# Editing a nanobody against beta-lactamase

The target is a beta-lactamase from Pseudomonadota.

Target sequence: MLKTLLISTFTITLSFSVWANDAFFQGAEALDKGDVKSAISLFEKAYSEGHSIAPYTIGVLYEKGEGVKQDFYQAKIWYTKAADKGHEGAKSRLPFVEAQITALEEGN

Starting nanobody, numbered sequentially like the target: EVQLQASGGGFVQPGGSLRLSCAASGAIFDVLLMGWFRQAPGKEREFVSAISADEGDTHYYADSVKGRFTISRDNSKNTVYLQMNSLRAEDTATYYCAWFVKDENGRYRLYWGQGTQVTVSS

A model of the two together, with the target as the first chain:
Amino acid sequence: MLKTLLISTFTITLSFSVWANDAFFQGAEALDKGDVKSAISLFEKAYSEGHSIAPYTIGVLYEKGEGVKQDFYQAKIWYTKAADKGHEGAKSRLPFVEAQITALEEGN
Amino acid sequence: EVQLQASGGGFVQPGGSLRLSCAASGAIFDVLLMGWFRQAPGKEREFVSAISADEGDTHYYADSVKGRFTISRDNSKNTVYLQMNSLRAEDTATYYCAWFVKDENGRYRLYWGQGTQVTVSS
């Protein structure tokens, strides 16, 4: 009887595995396609593999609310991780994010 | 619109060297990563190397090119380079550069250059 429908899904998965020795580039491709949730997961993997740009990128997504709900607390967490690895862009963003957190806490 | 121009390919004997360049033009507001991929005829595109554009530049290499290839950049020219030494027949491919950048629309996008051909043959 019929087994032909199972083959098409495996083909897509195999193509990505051959391409992707670099989780950060996989995350960038997911982000370009609008799949921000997958992109963040892949950037988290890239961070665990030592890619210092990955936590900075996650921080930007949360600070700006690009494809995720804006969350300055998450942005601070991820920028701090990037800054700990020497990322200067993250260091420069932390004061702005901290000011936003302070404003939120005082405005209530 | 961001546009990438890859160049520097050519014919070289095994053991030889080539230097690829990828120059970016257009409105670029933030560069996160620049990299190189390659594709041989009948094969899938594969990752070669990448560099972050931050102060602590992180260099990343596929296992097949470690120790032979060196990625670098020149921010004043919006250019990324790939120095390819000790070239082998299996390095024969079309080489593509890719930049992950924030463009003028405020979105992070993955841009691809046109390929440059590298042929390693006796």

All structures and outcomes here come from computed predictions of the interface, and none was tested by experiment.

Step 1. T58E replaced a CDR2 threonine that had no steady contact with the target. The result was a predicted gain, and the variant became the baseline, the best design so far and the parent for the next edit. Glu58 hydrogen-bonded to target Ser52, probably because its longer side chain could reach that loop. The pose shifted: binder Tyr60 and Tyr108 gained hydrogen bonds to the target's Ile53 backbone and Glu66, respectively, while binder Leu32 left target Tyr56.

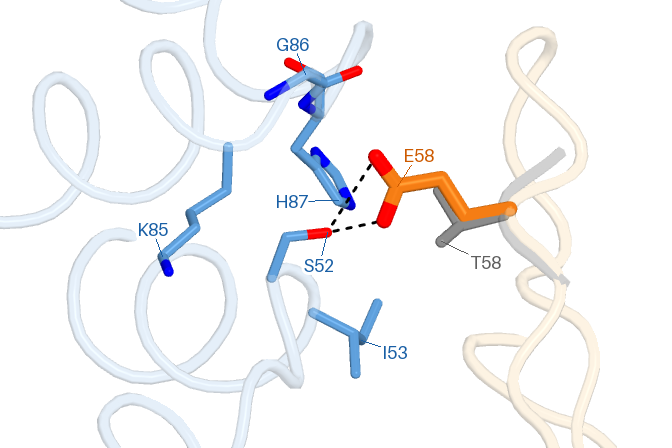
T58E near target Ser52 and Ile53, with the old binder laid onto the new pose, the old side chain gray, the new one orange and target residues blue. Dashes in these pictures mark polar contacts in a single prediction; some don't hold up in repeat predictions, and the text doesn't count them.

Step 2. Y108I changed a CDR3 tyrosine that lay against target Leu31 and Leu61 and hydrogen-bonded to Glu66. A predicted loss followed, so Tyr108 stayed. Ile108 touched target Leu31, Thr57, Val60 and Leu61, but the pose moved, and both that hydrogen bond and binder Lys102's salt bridge to Glu66 disappeared. A branched side chain may have been a poor substitute for a flat ring on this helical surface.

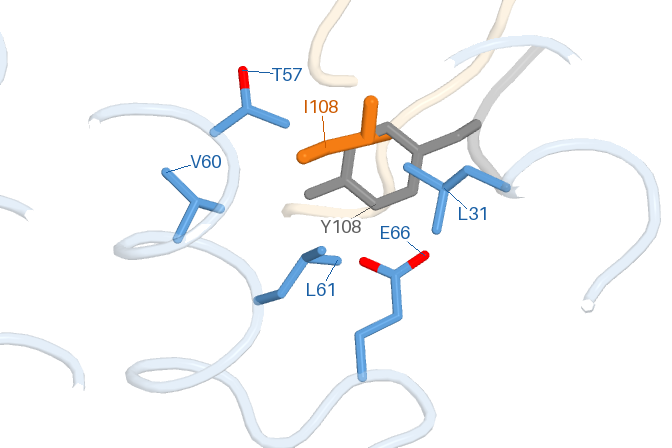
Y108I with target Leu31, Thr57, Val60, Leu61 and Glu66.

Step 3. F100Y added a hydroxyl to the CDR3 ring that rested on target Phe24, Ala28 and Leu31. The predicted loss was large, and the edit was dropped. The variant could not be placed confidently on the target, so its contacts were unknown. Plausibly, the snug nonpolar site offered the hydroxyl neither room nor a partner.

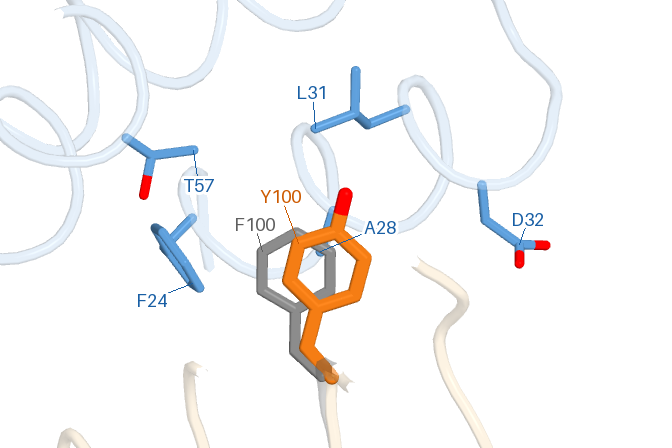
F100Y laid onto the earlier pose, near target Phe24, Ala28 and Leu31.

Step 4. G35T put a branched side chain on a CDR1 glycine that only grazed target Phe25. This brought a large predicted loss, and Gly35 was retained. No reliable pose emerged. Threonine may have taken space that Phe25 needed, or disturbed the nanobody's own packing.

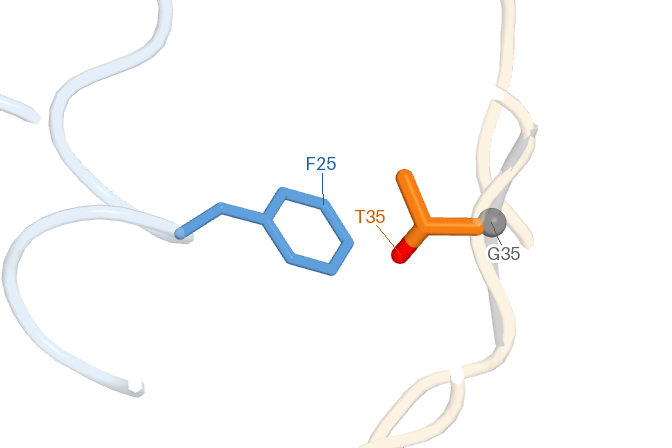
G35T laid onto the earlier pose, beside target Phe25.

Step 5. L33Y/G56L changed two loops at once. In CDR1, Leu33 had touched target Phe24, Phe25 and Ile53; in CDR2, Gly56 had just brushed target Glu88. Together the edits produced a large predicted gain, and both entered the baseline. Tyr33 kept the leucine's partners and also touched and hydrogen-bonded to target Asp22 and His51, while Leu56 settled against target Gly86 and His87. In the shifted pose, binder Asp54 met His87 and binder Glu55 hydrogen-bonded to the Glu88 backbone, although binder Tyr60 lost its bond to Ile53. Tyrosine seemed suited to a nonpolar patch with a polar rim, but this step could not divide the credit between the edits.

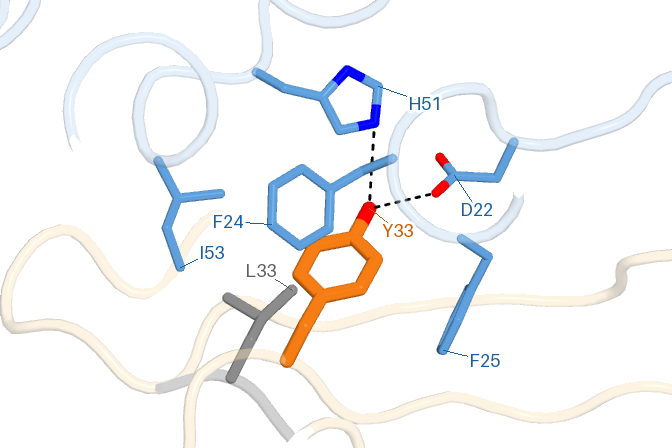
L33Y with target Asp22, Phe24, Phe25, His51 and Ile53.

Step 6. K102L removed the charge from a CDR3 lysine that formed a salt bridge with target Glu66. The prediction was essentially unchanged, and the baseline kept lysine. Leu102 found no lasting contact. The bridge apparently contributed little, as is common for charge pairs exposed to water.

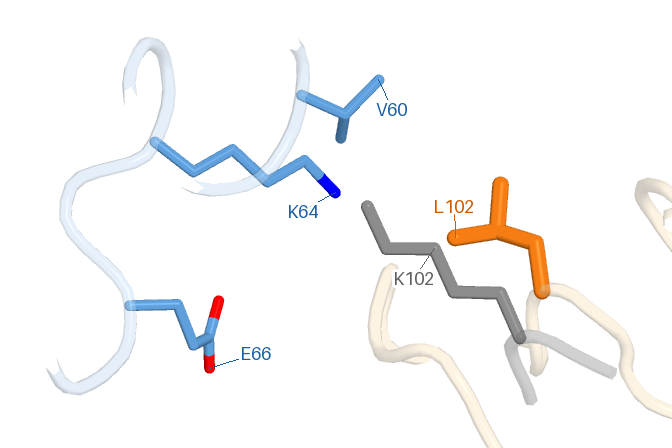
K102L near target Val60, Lys64 and Glu66.

Step 7. A50T enlarged a CDR2 alanine that sat against target Phe25. The variant was set aside after a large predicted loss. Thr50 made no steady contact, and binder Phe47 also lost Phe25. The bulkier, more polar side chain probably disrupted the seat for this target ring.

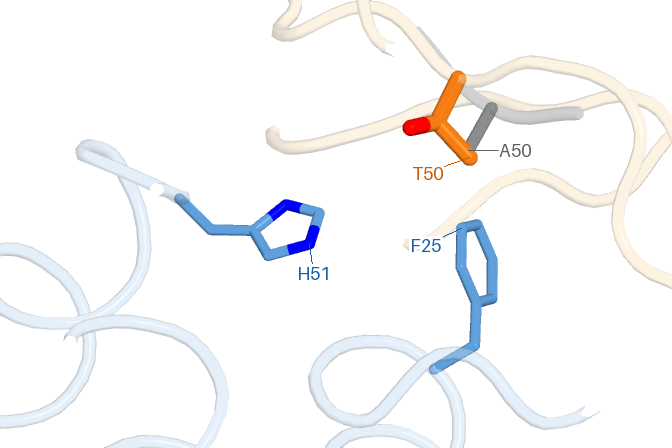
A50T beside target Phe25 and His51.

Step 8. E55F replaced the CDR2 glutamate that touched target Glu88 and hydrogen-bonded to its backbone. A large predicted loss left the baseline as it was. Phe55 lay instead on target Gly86 and His87, and binder Leu56 lost Gly86. Farther away, binder Tyr33 and Ala50 lost packing against target Asp22 and Phe25, respectively. The ring seemed to give up a hydrogen bond only to compete with its neighbor.

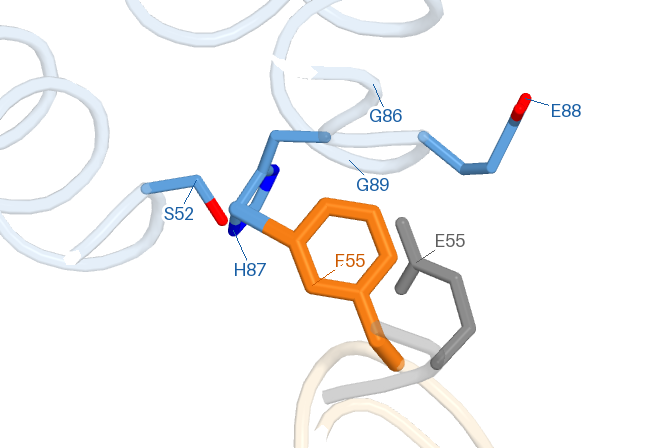
E55F with target Gly86, His87 and Glu88.

Step 9. L110F altered a CDR3 leucine that contacted target Phe25, Glu29 and Asp32 and made a backbone hydrogen bond to Asp32. The predicted loss was large, so leucine remained. Phe110 kept the bond and two partners but missed Glu29, while binder Ala98 and Phe47 lost target Phe25 and Asn21, respectively. The larger, rigid ring likely sat less well along this helix.

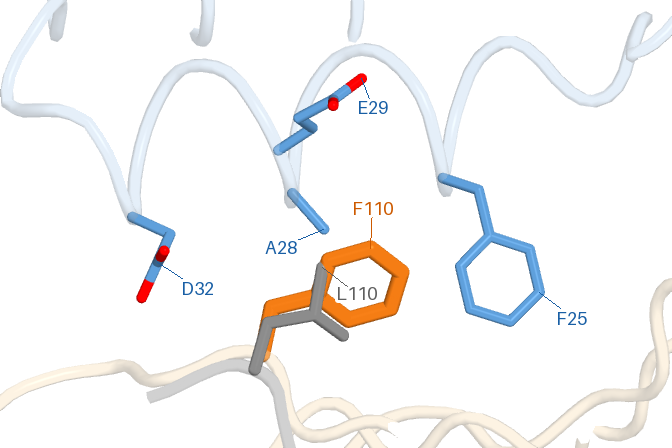
L110F with target Phe25, Ala28, Glu29 and Asp32.

Step 10. F100L exchanged the CDR3 ring on target Phe24, Ala28 and Leu31 for a smaller nonpolar side chain. It gave a large predicted loss and was not kept. Leu100 reached only Leu31. The pose shifted, bringing binder Leu110 onto Ala28 but costing binder Tyr33 its contact with target Asp22 and its packing on His51. Leucine appeared too small to fill the site.

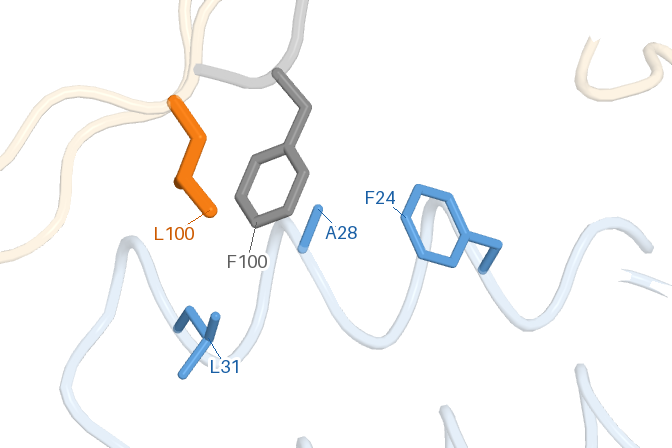
F100L with target Phe24, Ala28 and Leu31.

Step 11. L56Y placed an aromatic ring where the CDR2 leucine met target Gly86 and His87. The outcome was a large predicted loss, and Leu56 stayed. The tyrosine held no steady contact, and binder Asp54 and Glu58 lost their packing on target His87 and Ser52, respectively. The ring was perhaps too bulky to lie against this turn.

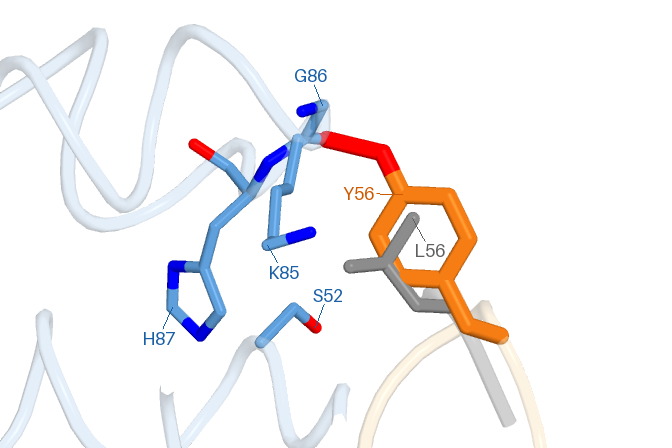
L56Y near target Ser52, Gly86 and His87.

Step 12. Y33L/E55R restored the original CDR1 leucine and reversed a CDR2 charge. Tyr33 had spanned target Asp22, Phe24, Phe25, His51 and Ile53, and Glu55 had bonded to the target's Glu88 backbone. The pair was discarded with a large predicted loss. Leu33 touched only Phe24 and Ile53, and Arg55 made no lasting contact despite the acidic Glu88 nearby. As the pose moved, binder Asp54 and Glu58 also lost contacts with target His87 and Ser52. Both edits removed hydrogen bonds, so either could have been responsible.

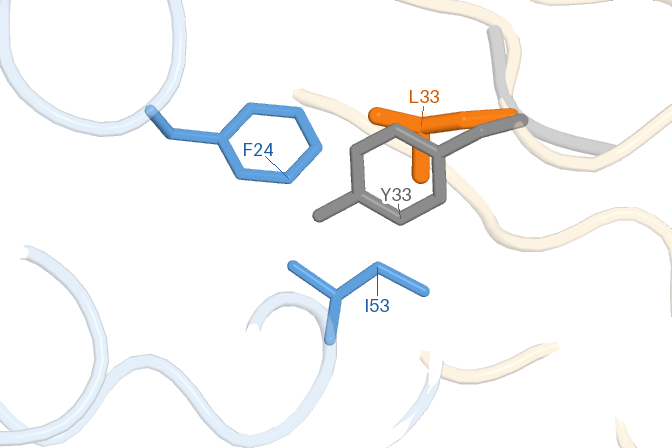
Y33L near target Phe24 and Ile53, with the old binder laid onto the new pose.

Step 13. L56G returned the CDR2 leucine on target Gly86 and His87 to glycine. The reversal caused a large predicted loss and was not adopted. Gly56 had no steady partner, and binder Glu55 lost its hold on target Glu88. This isolated one edit from step 5 and showed that Leu56 mattered in the prediction, perhaps by steadying the loop as well as covering the target.

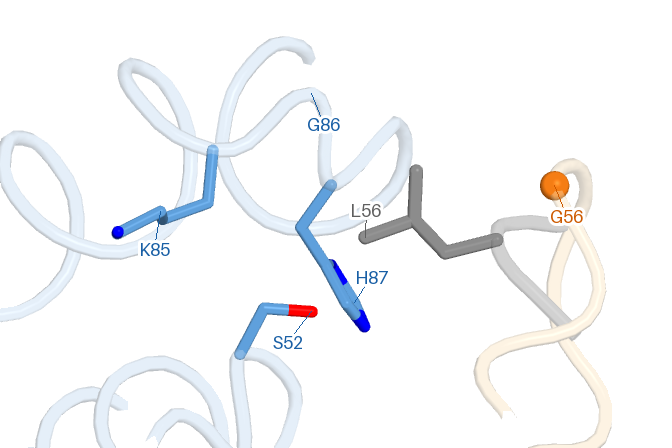
L56G near target Gly86 and His87.

Step 14. D54Q lengthened and neutralized a CDR2 aspartate that touched and hydrogen-bonded to target His87. Aspartate was retained, as the predicted loss was large. Gln54 lay against target Ile53 instead. The short carboxylate probably had the reach and charge to suit the histidine.

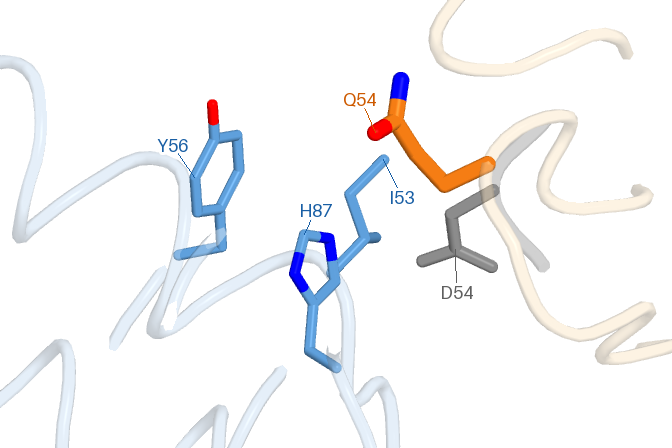
D54Q with target Ile53, Tyr56 and His87.

Step 15. F100M put a flexible chain in place of the CDR3 ring on target Phe24, Ala28 and Leu31. A large predicted loss ruled it out. Met100 kept Phe24 and Ala28 but missed Leu31, and a new contact between binder Glu44 and target Trp19 did not compensate. With tyrosine and leucine also disfavored, the site seemed to require both the breadth and the nonpolar edge of phenylalanine.

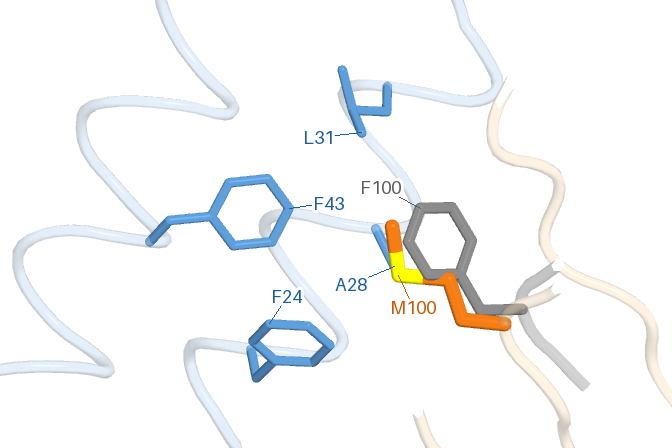
F100M with target Phe24, Ala28, Leu31 and Phe43.

Step 16. Y108F removed the hydroxyl from the CDR3 tyrosine, which in this baseline touched target Leu31 and Leu61 without its earlier bond to Glu66. The edit earned a predicted gain and joined the baseline. Phe108 covered target Leu31, Thr57, Val60 and Leu61. Binder Phe100 reached Thr57, and binder Leu32 and Lys102 engaged target Tyr56, while binder Arg109 and Leu110 lost their polar links to target Asp32. Isoleucine had touched the same four residues on an earlier baseline and brought a predicted loss, so the benefit likely came from keeping the ring while shedding its hydroxyl.

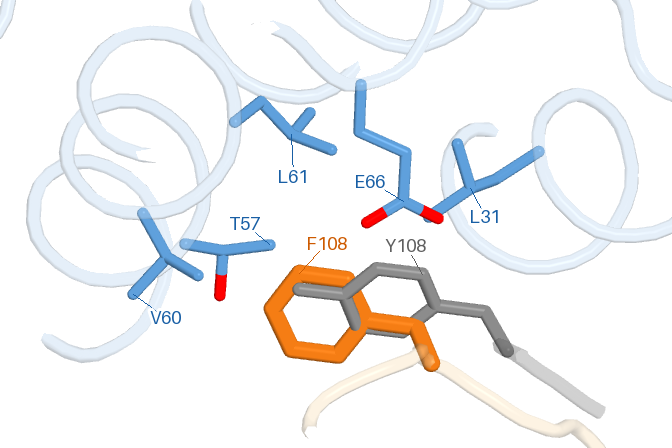
Y108F with target Leu31, Thr57, Val60, Leu61 and Glu66.

The best design overall carried L33Y/G56L/T58E/Y108F. It showed a large predicted gain over the start, with a confidently modelled interface.

Final sequence: EVQLQASGGGFVQPGGSLRLSCAASGAIFDVLYMGWFRQAPGKEREFVSAISADELDEHYYADSVKGRFTISRDNSKNTVYLQMNSLRAEDTATYYCAWFVKDENGRFRLYWGQGTQVTVSS

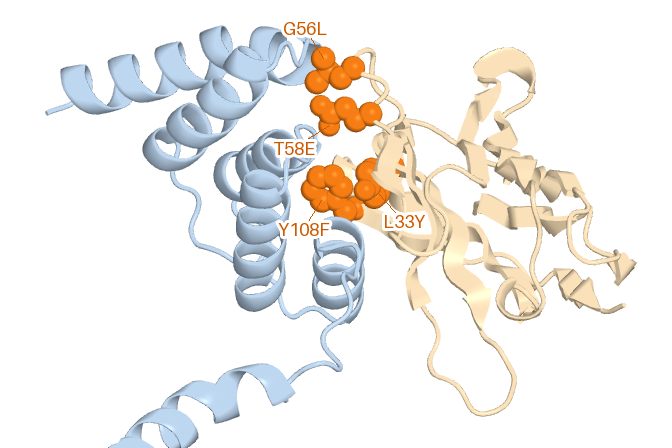
The final complex, with the target pale blue, the binder pale orange and the side chains that differ from the start as orange spheres.

Against this target, the predictions favor a closely fitted nonpolar core. Phenylalanines at binder positions 100 and 108 cover the helical surface formed by target Phe24, Ala28, Leu31, Thr57, Val60 and Leu61. Around target Phe25, they favor small residues at binder positions 35 and 50 and leucine at 110. Binder Tyr33 links this core to target Asp22 and His51, although its contribution was never isolated.

Along the target's loops, the predictions favor hydrogen-bonding acids in CDR2: Asp54 for His87, Glu55 for the Glu88 backbone and Glu58 for Ser52, with a medium-sized Leu56 against Gly86 and His87. The charge at binder position 102 appears dispensable. They disfavor hydroxyls on the two phenylalanines, aliphatic replacements for those rings, added bulk around target Phe25, aromatic rings at binder positions 55 and 56, and glycine at 56.